Nanobody substitutions at the surface of a GNAT family N-acetyltransferase

The surface this nanobody covers on its target, a GNAT family N-acetyltransferase, consists of a short helical stretch, the exposed side of several strands, and the loops beside them. It mixes hydrophobic side chains with charged ones. All structures and binding effects described here come from computational prediction, and none has been measured in the laboratory.

Target sequence: MAGENASGSGRDERDGDNRASDERDGPDPRVRPGRTADADRIRELQSHLRQPSPDLLEYGLAVGAAQVSVADGRVVGYLLPVDAPNRPGVHVAELVVAPAFRREGRARGLLRAAIADADGPVTLQAHPDNDAALALYESLGFEVVERRPDAYADGDALVLRLG

Starting nanobody sequence: EVQLVESGGGLVQAGGSLGLSCSASGLLVFAYPTGWYRQAPGKQREFVARIRTSGSADYADTVKGRFTISRDNAKNTVYLQMNSLKPEDTAVYYCSSRDFDSEQYWGQGTLVTVSS

The two are predicted to dock like this:
Amino acid sequence: MAGENASGSGRDERDGDNRASDERDGPDPRVRPGRTADADRIRELQSHLRQPSPDLLEYGLAVGAAQVSVADGRVVGYLLPVDAPNRPGVHVAELVVAPAFRREGRARGLLRAAIADADGPVTLQAHPDNDAALALYESLGFEVVERRPDAYADGDALVLRLG
Amino acid sequence: EVQLVESGGGLVQAGGSLGLSCSASGLLVFAYPTGWYRQAPGKQREFVARIRTSGSADYADTVKGRFTISRDNAKNTVYLQMNSLKPEDTAVYYCSSRDFDSEQYWGQGTLVTVSS
């Protein structure tokens, strides 16, 4: 999946990864909470986003909210959530999987970890043309709830919600 | 509850400078686009400046080059430095932030008067 910034700034990611392994209910063993030691590597991955949020990354690692996907001891993807300010729930602000590791179910694993940690609805944004990301989100039960004009530099965003 | 509290308004002569602050509680200023709008008497509220979660800033054309928006994450505060002020900058300045549900939060406003 290409890099995606789900908070109304940044670029679409895609990961239509529906791996054949039937592990939909179980935790992904490749996913763990992010640590402050992961910060430099996550900043490298942020380069796949048009509008990364470095201050949000620092915060998300400090409070233990970030999730990372690991291959051979190296972080190859991450998810950065933000709590809703006036309700239970979280927004997936950033979701990135390195290009060489896409289509391996890593974005799905990261999303499932964030959903499991959430105390309410989960939201994210996607570019309407990112069919792979939309298929992934729909497979997890997300539904489009809004089309937000000009939320990305190059056009509209779809806002999707689970819960 | 989300609260946005502006301060720093006052009377200043044309060509002068003034700094505004917006102190937030109930939301993190680096997690949502946060910025400033203003409303002159008899006019509609208009956009002035915004700092995005990325840290990049947007400005209205009428203030570019004269105003600078910034934030201090530790104090959960957004600032607007206004230089080279003109009488047409006279307005009530409002801090605003927008969450994921398109709900927009507003402060009470702080009055800036620029005398010629």

Residues are numbered sequentially along each chain, not by an antibody scheme. At the start, the nanobody's first binding loop, CDR1, lays Leu28 and Phe30 against the target's helix. CDR2 meets the loop just before that helix, and framework residues Arg71 and Asn73 bond to target Asp55. CDR3 reaches target Pro85, Arg87, His91 and Arg148. Every substitution is in the nanobody, and each trial is built on and compared with the reference, the best design so far.

Trial 1 combines p.Phe30Lys, p.Asp101Trp, p.Ser102Gly and p.Tyr105Ala. Phe30 rests on target Asp55, Leu56 and Tyr59, Asp101 forms a salt bridge with target Arg87, and Ser102 and Tyr105 graze target Arg148 and Pro85, respectively. Computed binding goes down sharply, and the starting design remains the reference. The variant cannot be placed reliably on the target. Putting a charge where a ring covers the helix is one plausible cause, though the substitutions cannot be separated.

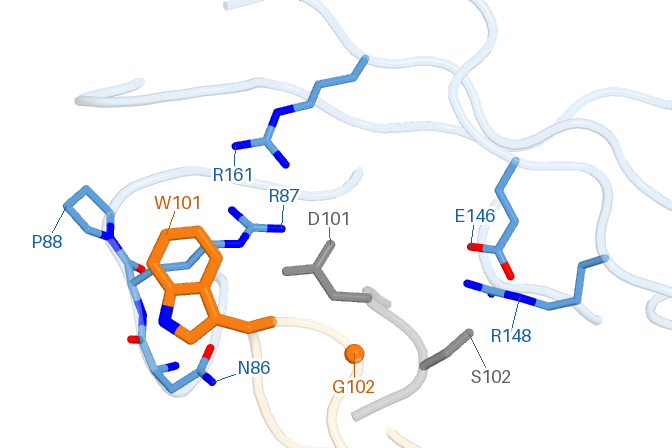
Close-up of p.Asp101Trp and p.Ser102Gly with target Arg87, Glu146 and Arg148, showing old side chains in gray, new ones in orange and target residues in blue. Dashes in these pictures mark polar contacts in a single prediction; a bond that most other predictions lack is treated as absent in the text.

Trial 2 makes a single substitution in CDR2, p.Thr53Ser, where the threonine hydrogen-bonds to the target's own Ser53. Predicted affinity increases, and the variant becomes the reference. The serine keeps the hydrogen bond and also touches target Met1, while nanobody Ser54 loses contact with target Gln51. Removing a methyl group but keeping the hydroxyl may let the loop settle more easily.

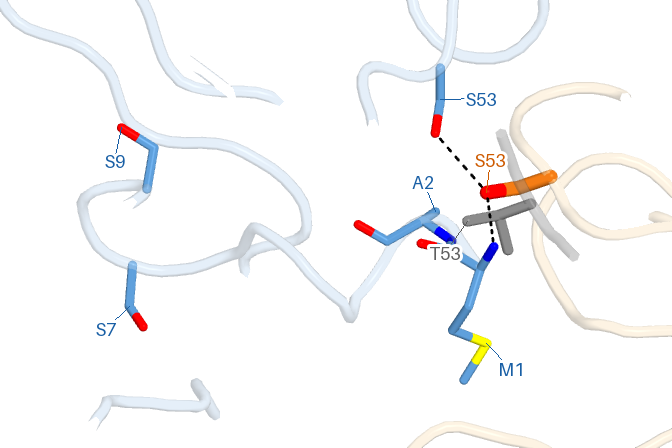
The p.Thr53Ser substitution with target Met1 and Ser53.

Trial 3 introduces p.Pro33Glu, p.Ala57Leu, p.Asp101Phe and p.Ser102Gly. In the reference, Pro33 lies against target Met1, Ala57 has no lasting contact, Asp101 pairs with target Arg87, and Ser102 hydrogen-bonds to target Arg148. Computed binding goes up, and all four are carried forward.

Phe101 spreads over target Ala84, Arg87, Gly89, Val90, His91, Pro121 and Thr123, and its backbone bonds to Arg87. Glu33 only brushes target Arg148, while Leu57 and Gly102 make no steady contact. The nanobody shifts, bringing its Arg52 to target Pro149 and Asp150 but losing the links from its Phe30 to Tyr59, its Ser53 to Ser53 and its Arg71 to Asp55. Burying a broad ring probably outweighs the loss of exposed polar bonds, although this substitution is not tested alone.

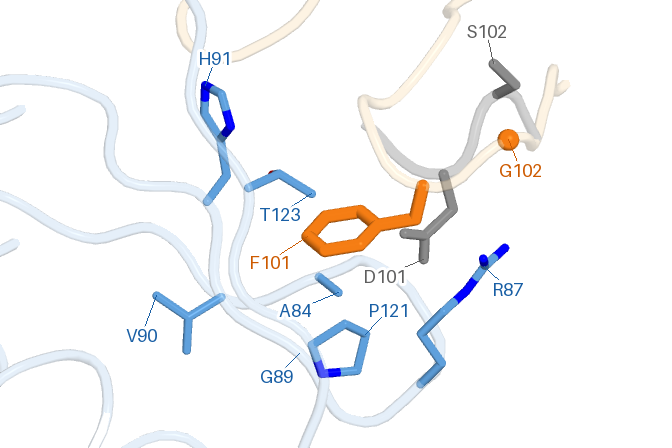
The p.Asp101Phe and p.Ser102Gly substitutions with target Ala84, Arg87, Val90, His91 and Thr123.

Trial 4 reverses a charge in CDR3 with p.Arg98Glu. The arginine forms a salt bridge with target Glu146 and lies against the like-charged target Arg148. Predicted affinity decreases, so the reference stands. The glutamate bridges to Arg148 but now faces the negative Glu146, trading one mixture of attraction and repulsion for another. Nanobody Ser54 also loses contact with target Tyr152. In this pose, the arginine's packing may be the deciding difference.

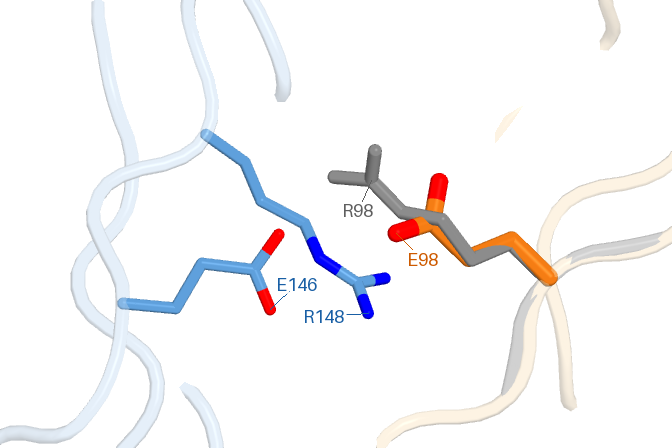
The p.Arg98Glu substitution with target Glu146 and Arg148.

Trial 5 tests p.Gly26Leu, p.Tyr32Asp, p.Ser54Gly and p.Phe100Ile. Gly26 grazes target Pro85, while Tyr32 covers target Val82 and Pro85 and bonds to the backbone of Asp83. Ser54 contacts target Ala151 and Tyr152, and Phe100 lies across target His91, Thr123, Gln125, Arg148 and Val159. The result is a large drop in computed binding, and none is kept.

The nanobody adopts a different pose, with Ile100 on target Leu56, Val82 and His91, and Gly54 bonded backbone to backbone with target Pro52. Asp32 scarcely reaches target Gln125, and Leu26 finds no steady partner. Losing both aromatic rings at once may remove too much support for the previous arrangement.

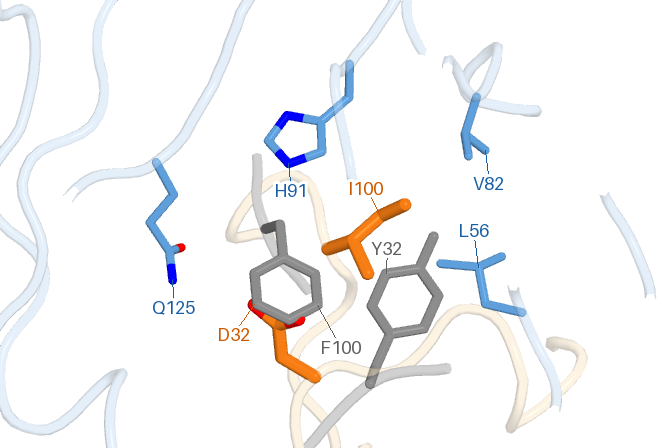
The p.Phe100Ile and p.Tyr32Asp substitutions with target Leu56, Val82, His91 and Gln125.

Trial 6 brings together p.Tyr32Ala, p.Arg52Ile, p.Arg98Glu and p.Asp99Asn. Tyr32 sits on target Val82 and Pro85, and Arg52 bonds to the backbone of target Pro149 and Asp150. Arg98 meets target Glu146 and Arg148, while Asp99 touches target Pro85 and bonds through its backbone to Arg148. Predicted affinity increases, making this the new reference.

The new residues themselves touch little: Ala32 and Glu98 have no steady partner, and Ile52 and Asn99 skim target Gln51 and Pro85, respectively. The pose shifts, however. Nanobody Phe30 regains target Tyr59 and nanobody Ser53 bonds to target Ser53 again, while contacts with target Ala151 and Tyr152 are lost, as is that of nanobody Leu27 with Pro85. The gain probably comes from this reseating. It also moves Glu98 clear of the mixed charges it faced in trial 4, which may explain why it is now tolerated.

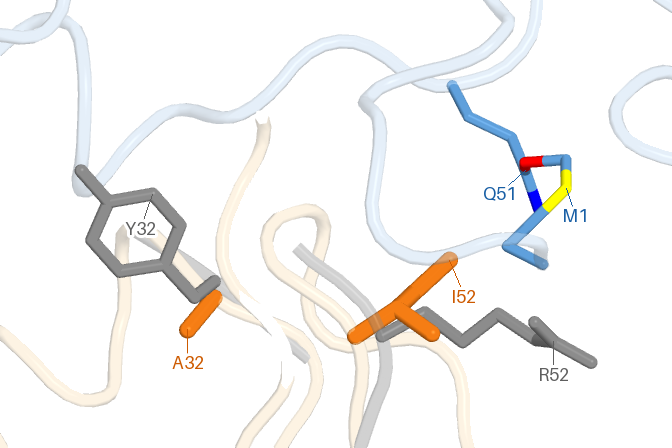
The p.Arg52Ile and p.Tyr32Ala substitutions with target Met1 and Gln51.

Trial 7 applies p.Ser53Asn, p.Phe101Arg, p.Gly102Leu and p.Glu103Lys. Ser53 bonds to target Ser53, and Phe101 now covers target Asp83, Ala84, Pro85, Val90 and His91. Gly102 lightly touches target Arg148, and Glu103 forms a salt bridge with target Arg87. Computed binding falls steeply, leaving the reference in place. No dependable pose emerges. Added positive charges near Arg87 are likely to be repelled, and the ring at 101 is lost as well.

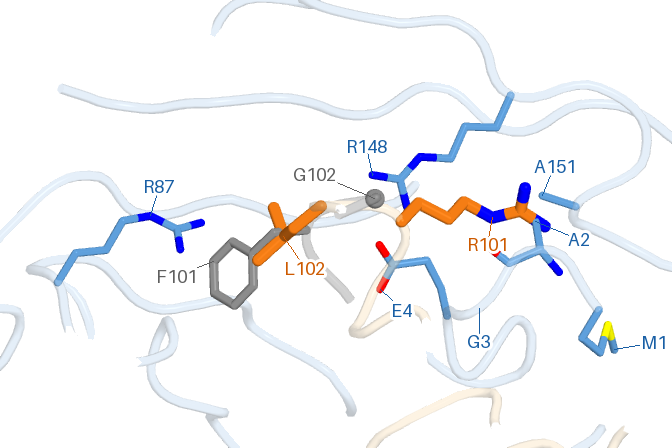
The p.Phe101Arg and p.Gly102Leu substitutions with target Arg87 and Arg148.

Trial 8 consists of p.Leu28Val, p.Phe30Lys, p.Phe100His and p.Gly102Asp. Leu28 and Phe30 share target Tyr59, and Gly102 borders target Arg148. Phe100 now nestles against target Leu56, Val82, His91 and Ala93, with a backbone bond to Arg148. Predicted affinity is much lower, and the set is discarded. The position of the nanobody becomes uncertain, perhaps because polar side chains replace hydrophobic ones on both the helix and the strands.

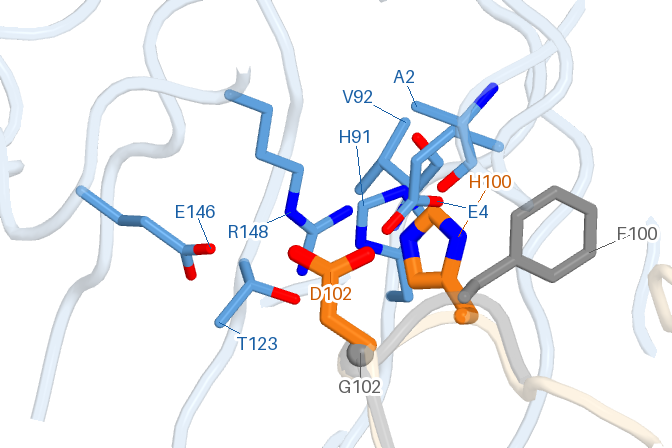
The p.Phe100His and p.Gly102Asp substitutions with target His91, Glu146 and Arg148.

Trial 9 makes p.Leu28Met, p.Phe30Tyr, p.Phe100Asp and p.Phe101Val. The first two positions cover the target's helix, and the last two share target His91. Again computed binding goes far down, and the reference is retained. With no trustworthy complex to inspect, chemistry offers only a suggestion: aspartate would be costly to bury beside target Leu56 and Val82, and valine covers less surface than phenylalanine.

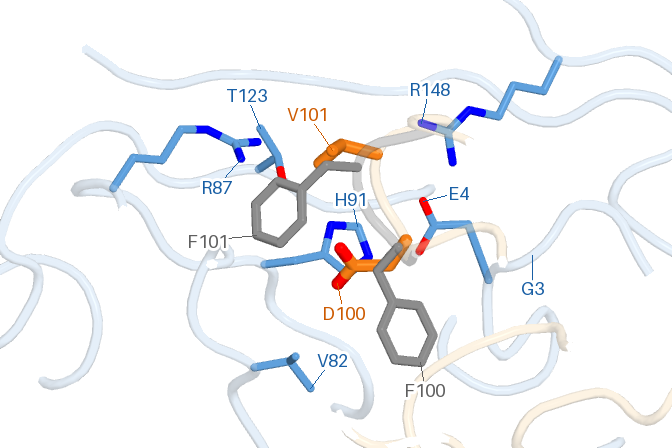
The p.Phe101Val and p.Phe100Asp substitutions with target Val82, Arg87 and His91.

Trial 10 changes only one CDR2 residue, with p.Ser54Lys. The serine lies against target Gln51. Predicted affinity decreases greatly, and serine stays. This substitution alone leaves the model without a convincing binding mode. The modest original contact does not explain so large an effect, but a long, charged side chain may fit poorly against this target loop.

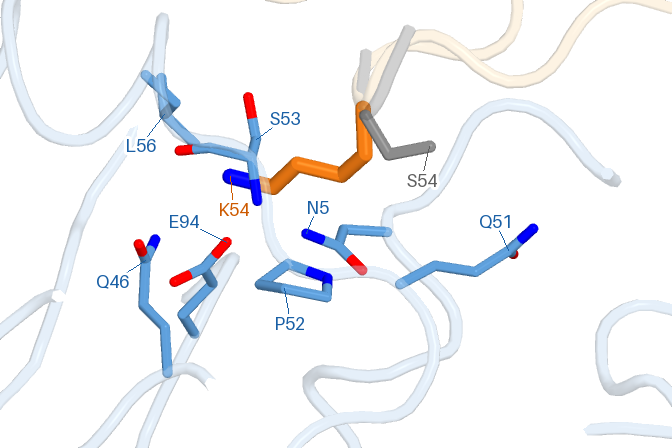
The p.Ser54Lys substitution with target Gln51, Pro52 and Ser53.

Trial 11 joins p.Leu28Asp, p.Ser56Asn, p.Phe101Met and p.Glu103Arg. Leu28 leans on target Tyr59, Ser56 brushes target Gln51, Phe101 covers the patch around target Pro85, and Glu103 pairs with target Arg87. A large loss of computed binding follows, so none is adopted. The pose is unresolved. Likely contributors include a charge placed against Tyr59 and the exchange of attraction to Arg87 for repulsion.

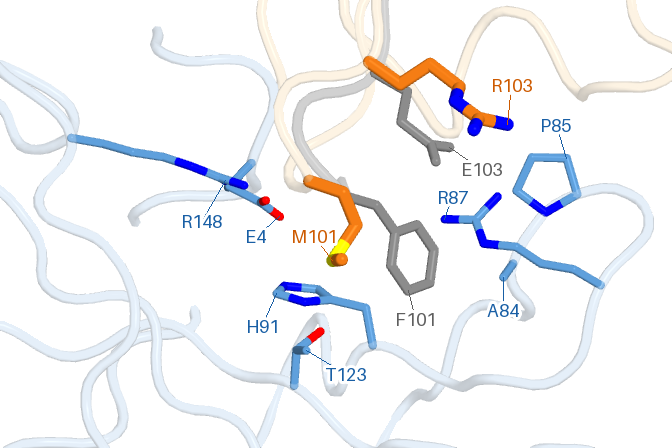
The p.Phe101Met and p.Glu103Arg substitutions with target Pro85, Arg87 and His91.

Trial 12 examines p.Glu33Leu, at a CDR1 position with no consistent target contact. Predicted affinity decreases, and the glutamate is retained. Leucine makes only a glancing contact with target Met1, so the contacts do not account for the decline.

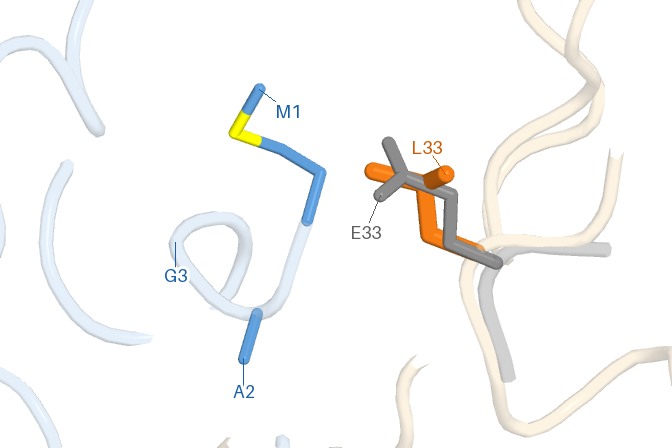
The p.Glu33Leu substitution with target Met1, Ala2 and Gly3.

Trial 13 combines p.Phe30Ala, p.Arg50Leu, p.Ser53Asp and p.Phe100Tyr. Phe30 covers the target's helix, Arg50 has no steady partner, Ser53 bonds to target Ser53, and Phe100 sits by target Val82 and Ala93. Computed binding goes down markedly, and the reference holds. No pose is well supported. Alanine would leave the helix largely uncovered, and tyrosine would bring a hydroxyl into mostly nonpolar surroundings.

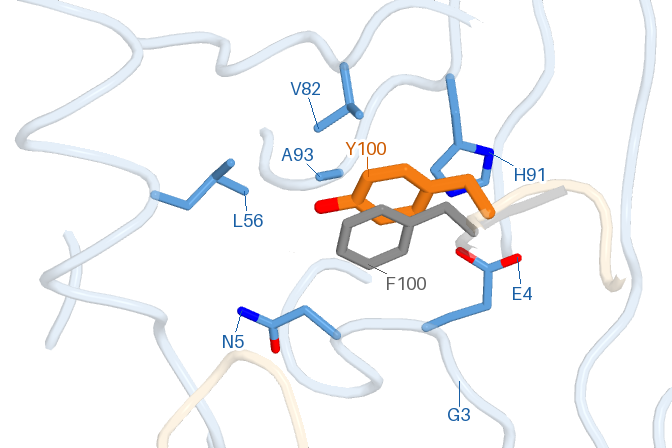
The p.Phe100Tyr substitution with target Leu56, Val82, His91 and Ala93.

Trial 14 introduces p.Leu28Phe, p.Phe30Asn, p.Glu33Trp and p.Phe101His. Leu28 and Phe30 meet target Tyr59, Glu33 has no regular contact, and Phe101 reaches from target Ala84 to His91. The variant has far lower predicted affinity and is set aside. Its placement is unclear, possibly because asparagine and histidine are more polar than the rings they replace.

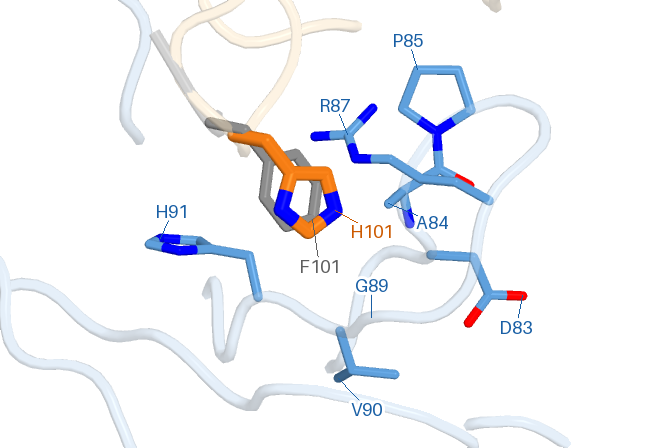
The p.Phe101His substitution with target Ala84, Pro85, Val90 and His91.

Trial 15 tests p.Glu33Ala, p.Ile52Arg, p.Glu98Ile and p.Phe101Pro. Neither glutamate holds a target contact, Ile52 skims target Gln51, and Phe101 occupies its patch beside target Pro85. Computed binding drops heavily, leaving the reference unchanged. The model yields no credible arrangement. Proline removes the aromatic surface and restricts the CDR3 backbone, which makes it the most obvious suspect.

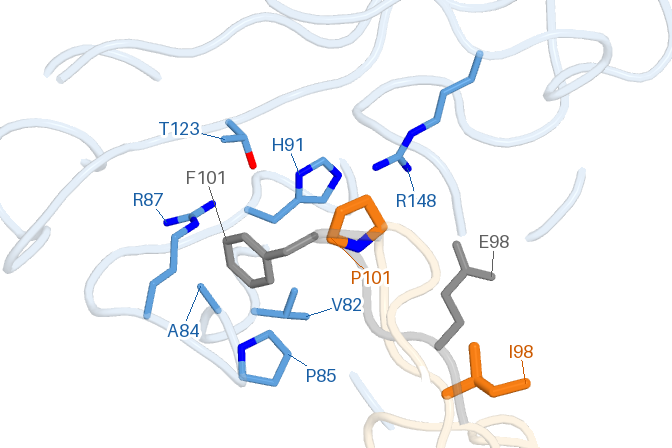
The p.Phe101Pro and p.Glu98Ile substitutions with target Pro85, Arg87, His91 and Arg148.

Trial 16 makes p.Gly26His, p.Leu28Ile, p.Ser54Asn and p.Phe100Trp. Gly26 grazes target Pro85, Leu28 touches target Tyr59, Ser54 meets target Gln51, and Phe100 lies among target Leu56, Val82, His91 and Ala93. Predicted affinity decreases substantially, and nothing is carried forward. The complex is poorly defined. Tryptophan may be too bulky for its site, and asparagine may crowd the target loop.

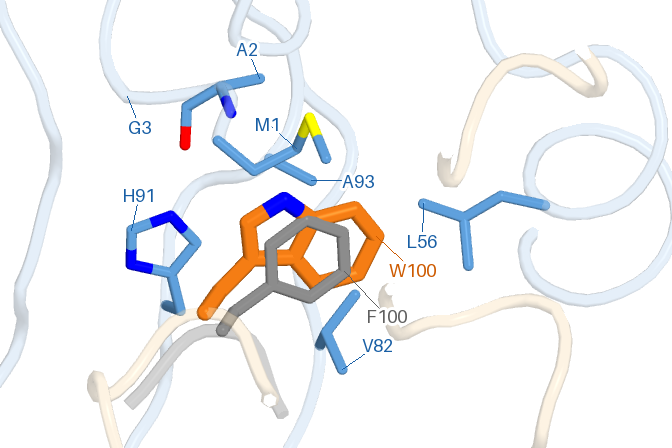
The p.Phe100Trp substitution with target Leu56, Val82, His91 and Ala93.

Trial 17 applies p.Phe30Trp, p.Arg50Tyr, p.Ile52Pro and p.Ser54Asn. Phe30 rests on target Asp55, Leu56 and Tyr59, Arg50 has no lasting contact, and Ile52 and Ser54 border target Gln51. Computed binding goes down by a wide margin, and the reference is kept. The nanobody finds no settled position. A larger ring could misfit the helix, while proline could distort CDR2.

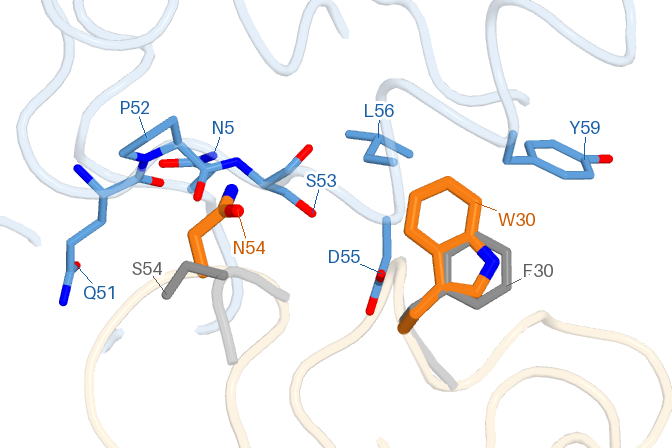
The p.Phe30Trp and p.Ser54Asn substitutions with target Gln51, Asp55, Leu56 and Tyr59.

The best design overall is the reference established in trial 6. It carries p.Tyr32Ala, p.Pro33Glu, p.Arg52Ile, p.Thr53Ser, p.Ala57Leu, p.Arg98Glu, p.Asp99Asn, p.Asp101Phe and p.Ser102Gly. Its predicted affinity is far above that of the starting design, although its modelled interface is only moderately certain.

Final nanobody sequence: EVQLVESGGGLVQAGGSLGLSCSASGLLVFAAETGWYRQAPGKQREFVARIISSGSLDYADTVKGRFTISRDNAKNTVYLQMNSLKPEDTAVYYCSSENFFGEQYWGQGTLVTVSS

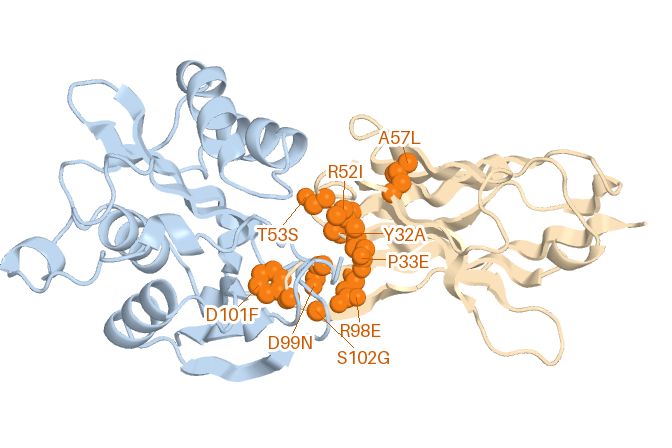
The whole final complex, with the target in pale blue, the nanobody in pale orange and side chains that differ from the start as orange spheres.

Against this target, the predictions favor hydrophobic cover over both the helix and the strands. Nanobody Leu28 and Phe30 cover target Tyr59, Phe100 fits against target Leu56, Val82, His91 and Ala93, and Phe101 spans the target patch around Pro85 and Val90. Every variant replacing one of these residues has much lower computed binding, although each carries other substitutions too.

Around that core, the predictions favor small serines at nanobody positions 53 and 54, facing target Ser53 and Gln51. The best design also matches the target's charges, with Glu103 opposite target Arg87 and with Arg71 and Asn73 bonded to target Asp55. The changes to avoid, by the same predictions, are lysine at nanobody position 54, leucine at 33 and, less certainly, positive charge at 103 or polar, smaller or bulkier replacements for the phenylalanines at 30, 100 and 101.